# A nanobody against the helical face of HPr

The nanobody covers a surface of HPr, a phosphocarrier protein from Mycoplasmatota, where two helices and their adjoining loops form a hydrophobic patch with a polar rim.

Target sequence: MKDLTVTIIDPIGLHARPASFVASEASKYKSEILLTHNKIGRSGNLKSIMNILTLGIKKNDSITIKFNGEDESEALEGVKKSLIDNNIIEG

Starting nanobody: QLQLVESGGGLVQAGGSMRLSCAASGSIIDVVMGWHRQAPGKQRELVAAIYGTSIEYDDSVKGRFTISRDNTKNTVYLQMNSLKVEDTAVYYCARIDEHGGEPSLYWGQGTQVTVSS

Computed backbone of the complex, before any changes:
């Protein structure tokens, strides 16, 4: 299992448009990918836009993404790149 | 003020098909729409969601269910084929509205789907 903890820089947070790109990237991998909103302790499937949006992640929130599976290293790198490319986190 | 009204549920035999509709009182353009279901004694769980060209399905319904929408009618559909007894649940339409920066989750009242063997 691998994890990634980052801070959101997008002024609106992890909202529908960037969330759709991140969920689409996460869906390429067989690993389970769990997103946690660290302040409130709630979690959801990063492959699900519905799960992401119900977490209510805003600018400056800390999130942790946990990757568990055969391709967990590739999943972490791909998801991190998607977060950076969509200006959700700093590169 | 925003309302989601589900329709199309009822009784169907296993192997059959059913189409659910969810009429929204406002525009569904650029919002996330979806279907959840709640079986007796279980938690409400995601069935399908749609945003733009992005569509997701729960693994249990892939290949059998199709989510679609008609933006001109502000309506989302769930076409359910090859129905199984375990698909029996109350199906809820869901909407996430992010206009103004804060996500708001809206639910319909639900429509019962009963699949008999």
């Amino acid at each position: 299992m691998k994890d990634l903890t980052v801070t959101i820089i997008d002024p609106i947070g992890l909202h529908a448009r960037p969330a759709s790109f991140v969920a689409s990237e996460a869906s390429k991998y067989k690993s389970e990918i769990l997103l946690t909103h660290n302040k409130i302790g709630r979690s959801g499937n990063l492959k699900s836009i519905m799960n992401i949006l119900t977490l209510g992640i805003k600018k400056n929130d800390s999130i942790t993404i946990k990757f568990n599976g055969e391709d967990e290293s590739e999943a972490l790198e791909g998801v991190k790149k998607s977060l950076i490319d969509n200006n959700i986190i700093e590169g | 003020q925003l309302q989601l009204v589900e329709s199309g549920g009822g009784l169907v035999q296993a192997g059959g098909s059913m189409r659910l509709s969810c009429a929204a009182s406002g525009s569904i353009i650029d919002v996330v729409m979806g279907w959840h279901r709640q079986a007796p004694g279980k938690q409400r769980e995601l069935v399908a969601a749609i945003y733009g060209t992005s569509i997701e399905y729960d693994d249990s319904v892939k290949g059998r269910f199709t989510i679609s929408r008609d933006n001109t009618k502000n309506t989302v559909y769930l076409q359910m084929n090859s129905l199984k007894v375990e698909d029996t649940a109350v199906y809820y339409c869901a909407r996430i509205d992010e206009h103004g920066g804060e996500p708001s989750l809206y639910w319909g009242q639900g429509t019962q789907v009963t699949v008999s063997s």

All structures and binding effects here are computed, not measured, and may be mistaken. Numbering is sequential along each chain, with no antibody scheme. Substituted residues always belong to the binder, and the residues they touch belong to HPr.

## CDR2 and CDR3 across the helices

What do Y51->I and I96->E do? In the starting design, Y51 of CDR2 lies against HPr's A16, R17, S20 and I49, and I96 of CDR3 against M50 and L53. The variant ranks far lower and cannot be placed reliably on the target. Losing a broad ring and putting a charge beside hydrophobic side chains could both contribute.

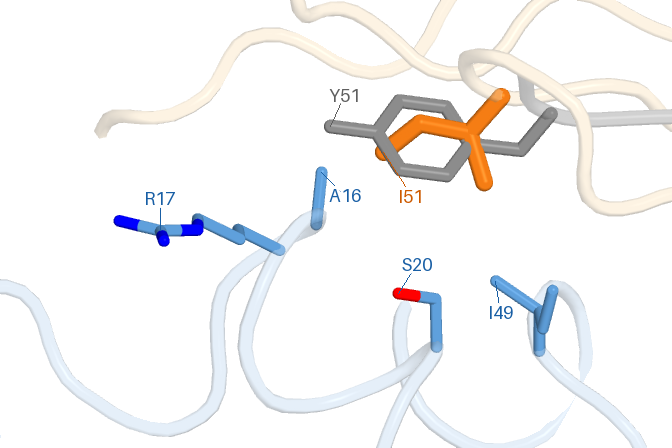
Y51->I, with the old side chain gray, the new one orange, and target residues A16, R17, S20 and I49 blue. Dashes in these pictures mark polar contacts in a single prediction; the discussion ignores those that don't recur across predictions.

How do S54->F, I96->V and E98->Y fare? S54 in CDR2 only grazes HPr's S20, I96 meets M50 and L53, and E98 in CDR3 touches H15 and A16, hydrogen bonding to the A16 backbone. This design is predicted to bind far better and becomes the current lead. F54 reaches A23, S24 and I49, V96 keeps the same partners, and Y98 rests against H15 and L53. The rings probably bury more nonpolar surface, though no substitution can be credited alone.

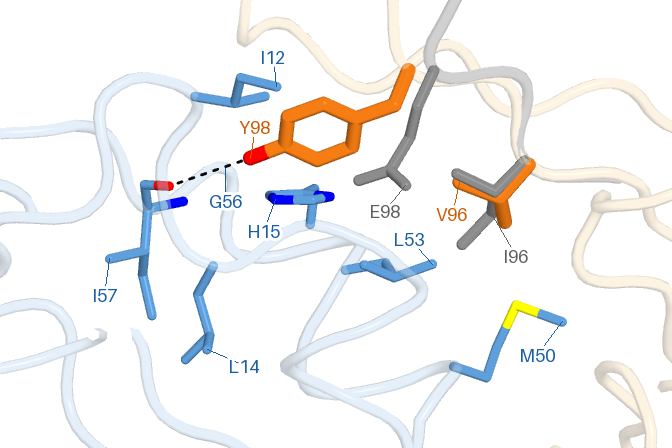
E98->Y and I96->V near target residues H15, M50 and L53.

What follows from Y51->D and G101->K? Y51 spans both HPr helices, while G101 in CDR3 just brushes I12 and K58. The pair ranks far worse than the current lead. No dependable binding pose emerges, perhaps because a short, charged aspartate is costly to bury where the ring sits.

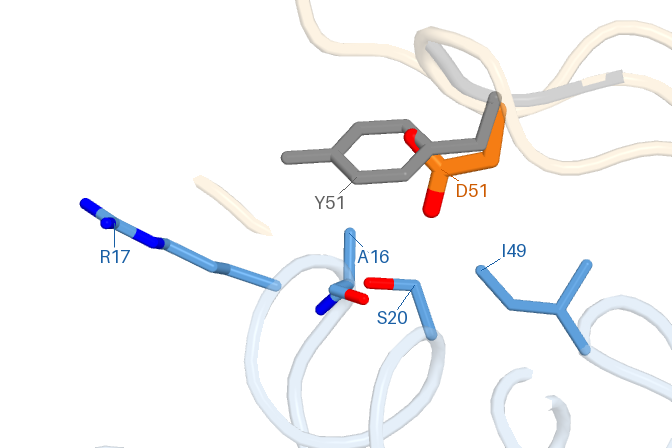
Y51->D, overlaid on the earlier design's pose, with target residues A16, R17, S20 and I49.

What about Y51->L, F54->Y and Y98->F? Y51 covers HPr's A16, R17, S20 and I49, F54 covers A23, S24 and I49, and Y98 covers H15 and L53. The result is far inferior by the score. L51 retains only A16 and I49, whereas F98 keeps its partners and Y54 adds S20 and a hydrogen bond to the K47 backbone. Reduced coverage at position 51 is a plausible cause, but the added and removed hydroxyls may matter too.

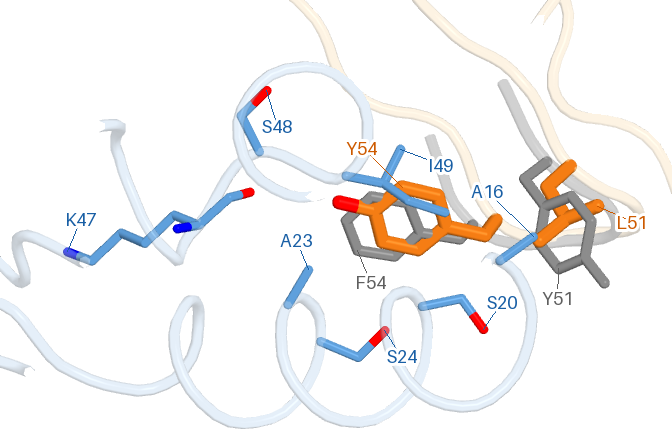
F54->Y and Y51->L among target residues A16, S20, A23, S24, K47 and I49.

How does the design respond to Y51->R, A94->L and Y98->P? The tyrosines sit by HPr's A16 and H15 respectively, and A94 in CDR3 scarcely reaches M50. Predicted binding is much worse, and the position of the nanobody becomes uncertain. Both rings are gone, proline may bend CDR3, and leucine may crowd M50.

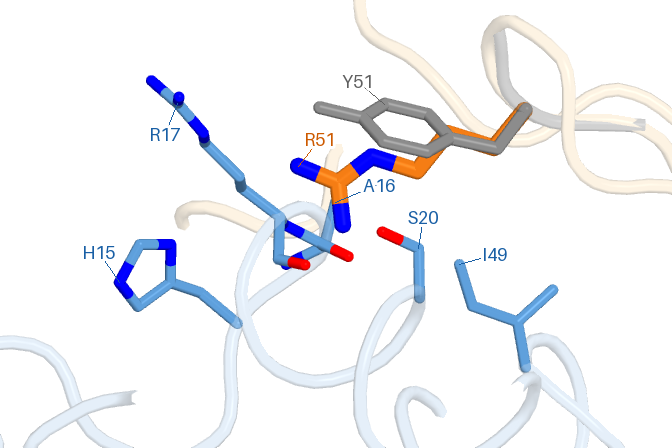
Y51->R, overlaid on the earlier design's pose, near target residues A16, R17, S20 and I49.

What happens with Y51->K, Y98->N and G101->R? Y51's partners include HPr's R17, Y98 leans on H15 and L53, and G101 lies at the fringe by I12 and K58. The set ranks far lower, with no trustworthy model of the complex. Besides removing aromatic packing, it brings positive charges near R17 and K58, which may repel them.

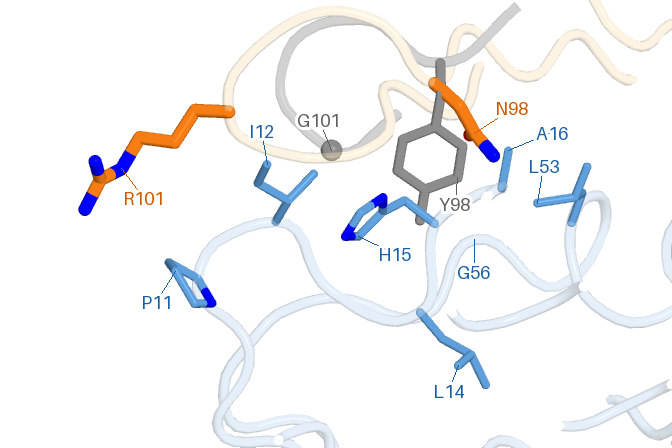
Y98->N and G101->R with target residues I12, H15, L53 and G56.

Where do A49->F, Y51->L and F54->Y leave the design? The binder's A49 in CDR2 sits against HPr's M50, while Y51 and F54 both touch HPr's I49 and the neighboring helix. The combination is predicted to be very harmful and yields no reliable pose. The same substitutions at 51 and 54 still allow a pose in the fourth trial, which hints that phenylalanine is too bulky beside M50.

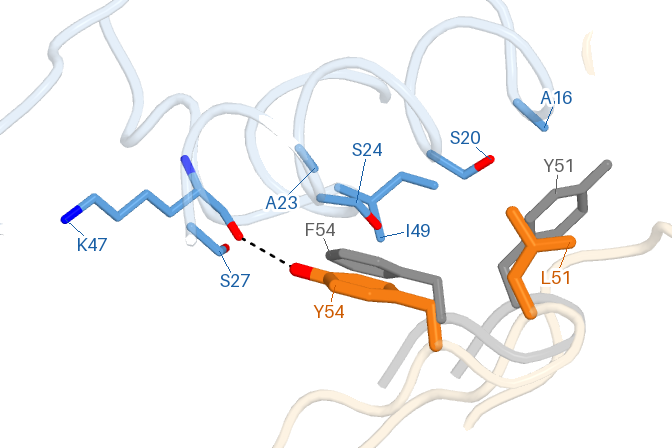
F54->Y and Y51->L beside target residues A16, S20, A23, S24 and I49.

## The M50 patch and its borders

What is the effect of V32->I and G34->A in CDR1? V32 contacts HPr's I49, M50 and L53, and G34 only skims M50. The variant ranks far worse. I32 trades M50 for A16, and A34 makes no steady contact. The binder's E56 gains a hydrogen bond to the M50 backbone, but its H36, V96 and P103 lose M50, L53 and G56 respectively. Even a little extra bulk here seems to disturb how the surfaces seat.

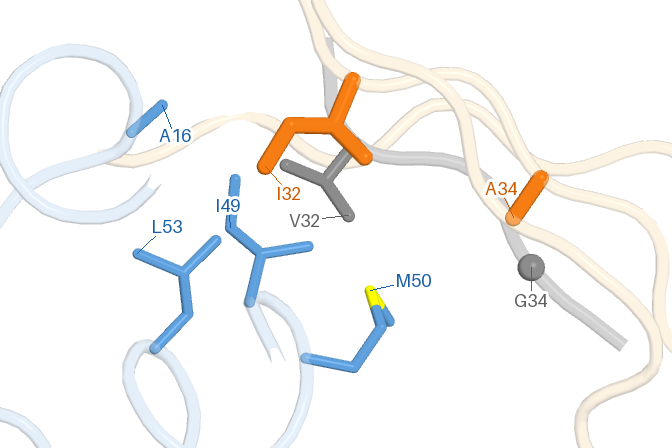
V32->I and G34->A facing target residues A16, I49, M50 and L53.

What comes of F54->Q, E56->Y and P103->Y? F54 lies over HPr's A23, S24 and I49, E56 in CDR2 hydrogen bonds to S48 and the I49 backbone, and P103 in CDR3 touches G56. By the score this design is far inferior, and its pose is unresolved. Glutamate suits the exposed backbone amides at the start of a helix, a role tyrosine probably cannot fill, although the other changes may share the blame.

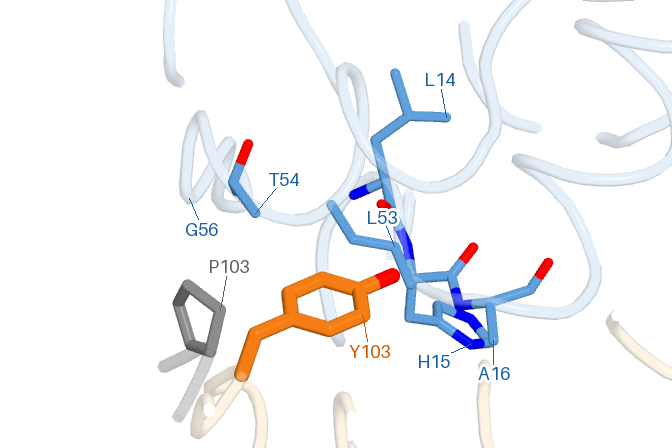
P103->Y, overlaid on the earlier design's pose, near target residues H15, L53, T54 and G56.

How do Y51->N and L105->F compare with the current lead? Y51 bridges HPr's A16, R17, S20 and I49, while L105 in CDR3 makes only glancing contact with M50 and T54. They rank far lower. N51 touches I49 and hydrogen bonds to the A16 backbone, F105 meets T54, and the binder's E56 gains a bond to the M50 backbone. These additions apparently do not make up for the ring's broad packing.

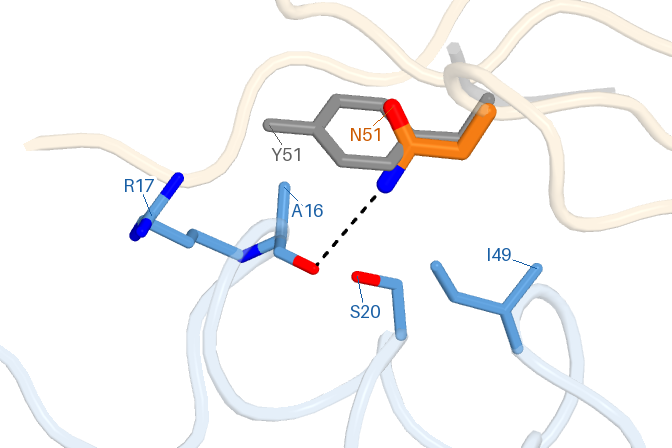
Y51->N with target residues A16, R17, S20 and I49.

What if F54->Q is paired with Y98->F? F54 rests on HPr's A23, S24 and I49, and Y98 on H15 and L53. The variant is predicted to bind far worse. Q54 touches only S20, while F98 keeps the tyrosine's partners. Lost packing at 54 is the more visible explanation, though a cost from the missing hydroxyl cannot be excluded.

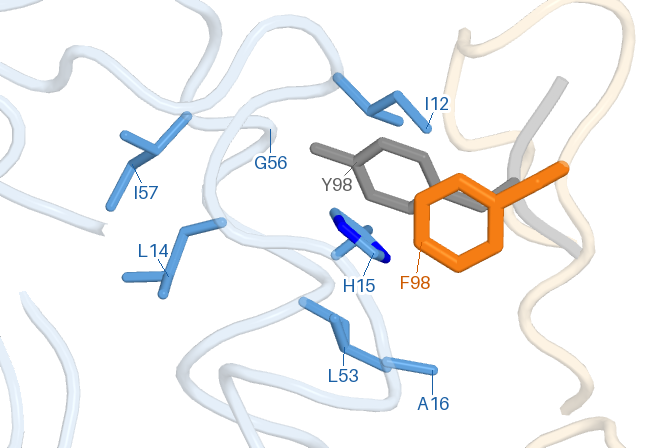
Y98->F near target residues H15, L53, G56 and I57.

How do V96->W and G101->E turn out? V96 sits against HPr's M50 and L53, and G101 hardly reaches I12 and K58. The pair is predicted to be strongly harmful. W96 touches L53 and T54 but not M50, E101 only grazes K58, and the binder's H36 and P103 lose M50 and G56 respectively. The large indole probably props the interface open.

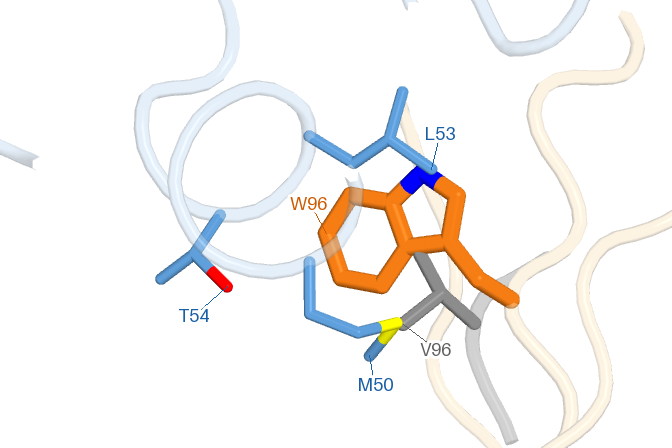
V96->W beside target residues M50, L53 and T54.

What do V32->A and P103->L bring? V32 lies against HPr's I49, M50 and L53, and P103 against G56. This design ranks higher and becomes the current lead, carrying both substitutions forward. A32 merely brushes L53, while L103 covers T54 as well as G56. The binder's Y98 now touches G56 and hydrogen bonds to the backbone of L53 and G56. A smaller residue at 32, or a loop freed of proline, may let that tyrosine settle more closely.

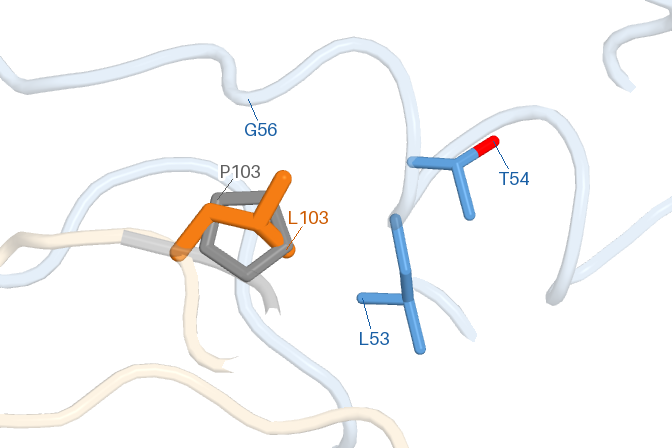
P103->L with target residues L53, T54 and G56.

## The rim, from S48 to H15 and K58

What results from Y51->D, E56->K and G101->E? Y51 spans the helices, E56 hydrogen bonds to HPr's S48 and the backbone of I49 and M50, and G101 skims I12 and K58. The variant is far inferior to the current lead by the score and has no convincing pose. Lysine cannot accept the hydrogen bonds that glutamate does, which likely compounds the loss of the ring.

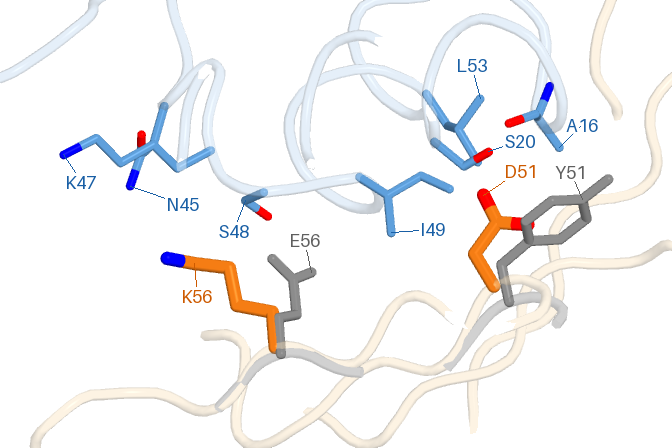
E56->K and Y51->D, overlaid on the earlier design's pose, with target residues A16, S20, S48 and I49.

How does the interface take F54->N and Y98->S? F54 covers HPr's A23, S24 and I49. In the current lead, Y98 nestles among I12, H15, L53 and G56 and hydrogen bonds to the backbone of L53, G56 and I57. The design ranks far worse. N54 keeps only I49, and S98 scarcely reaches I12 and H15. The binder's Y51 loses I49, its L103 swaps T54 for H15, and its L105 picks up T54. Short polar side chains seem unable to fill the space the rings leave.

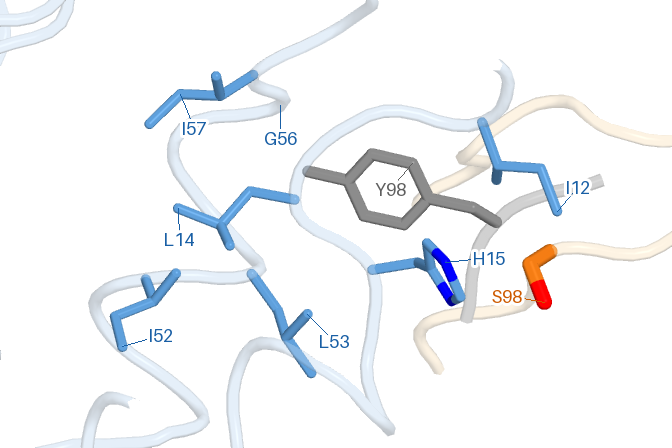
Y98->S among target residues I12, H15, L53, G56 and I57.

And F54->H, V96->I and Y98->Q? F54 meets HPr's A23, S24 and I49, V96 meets M50 and L53, and Y98 reaches from H15 to the backbone around G56. Predicted binding is worse. H54 keeps A23 and I49 and hydrogen bonds to S24, and I96 keeps valine's partners. Q98 touches only H15, and the binder's H36 and L103 lose M50 and G56 respectively. Retaining a ring at 54 may help explain why the drop is smaller than in the previous trial.

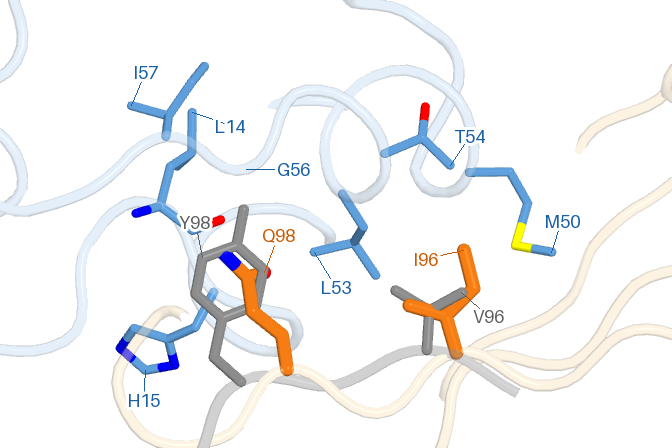
Y98->Q and V96->I near target residues H15, M50, L53 and G56.

What happens when G34->L joins F54->Y? G34 lies just at the edge of HPr's M50, and F54 lies over A23, S24 and I49. The variant ranks far lower, and no reliable complex is modelled. Leucine may find no room beside M50, in keeping with the earlier alanine trial, but every design with Y54 also ranks poorly.

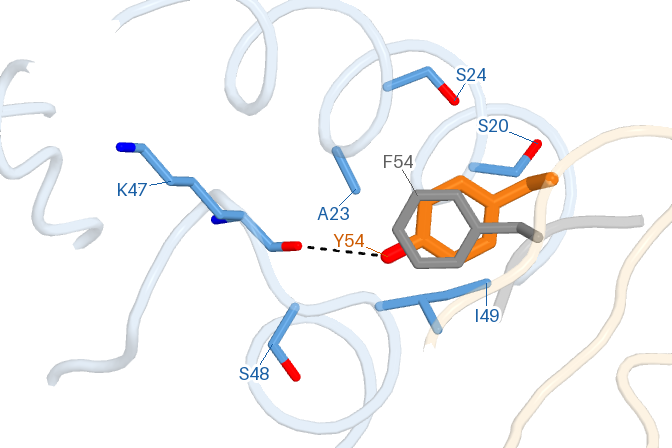
F54->Y with target residues S20, A23, S24, K47 and I49.

What is the outcome of M33->A, E56->G and Y98->W? M33 in CDR1 has only a faint contact with HPr's M50, E56 bonds to S48 and the backbone just after it, and Y98 bonds to the backbone around G56. Together they are predicted to be very harmful, leaving the pose uncertain. Glycine removes the carboxylate and tryptophan lacks the hydroxyl, so both polar attachments are probably lost.

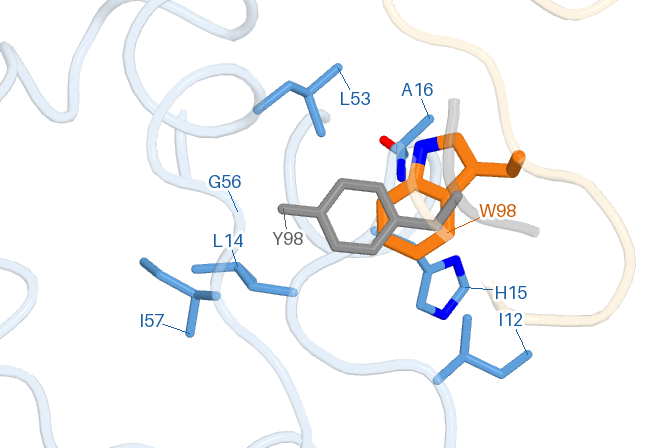
Y98->W beside target residues I12, H15, L53, G56 and I57.

How do Y98->E and E102->D fare? Y98 contacts HPr's I12, H15, L53, G56 and I57, and E102 in CDR3 forms a salt bridge with K58. The design is inferior by the score. D102 keeps the salt bridge, E98 returns to its original contacts with H15 and A16, and the binder's L103 exchanges T54 and G56 for L53. Since the charge pair survives, losing the tyrosine is the likelier cause.

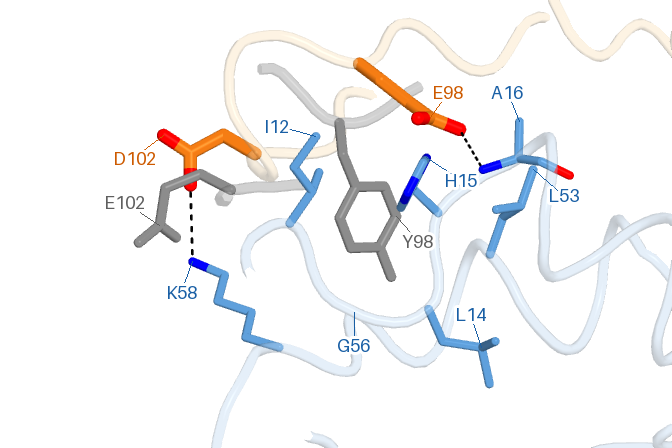
Y98->E and E102->D with target residues H15, A16, L53, G56 and K58.

## The whole interface

The best design comes from the thirteenth trial and ranks far higher than the start. It carries V32->A, S54->F, I96->V, E98->Y and P103->L, and its interface is modelled with confidence.

Final nanobody: QLQLVESGGGLVQAGGSMRLSCAASGSIIDVAMGWHRQAPGKQRELVAAIYGTFIEYDDSVKGRFTISRDNTKNTVYLQMNSLKVEDTAVYYCARVDYHGGELSLYWGQGTQVTVSS

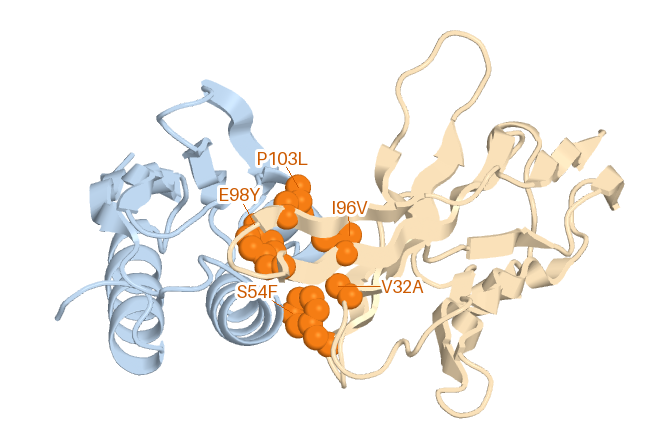
The final complex, with the target pale blue, the binder pale orange, and side chains that differ from the start as orange spheres.

What does HPr want from a binder? Every trial combines substitutions, so the role of each position is an inference. The predictions favor a close fit around the target's M50, supplied by the binder's H36, L46, A49 and V96, with small residues nearby at 32 and 34. Around that center they favor aromatic rings on the binder: Y51 across both helices, F54 over the target's A23, S24 and I49, and Y98 between its H15 and the backbone near G56. The binder's E56 holds the target's S48 and adjoining backbone, its L103 covers T54 and G56, and an acidic side chain at 102 pairs with K58.

The predictions disfavor designs that add bulk at binder positions 32, 34, 49 or 96, remove the carboxylate at 56, or replace the rings at 51, 54 and 98, even when a replacement makes a new hydrogen bond.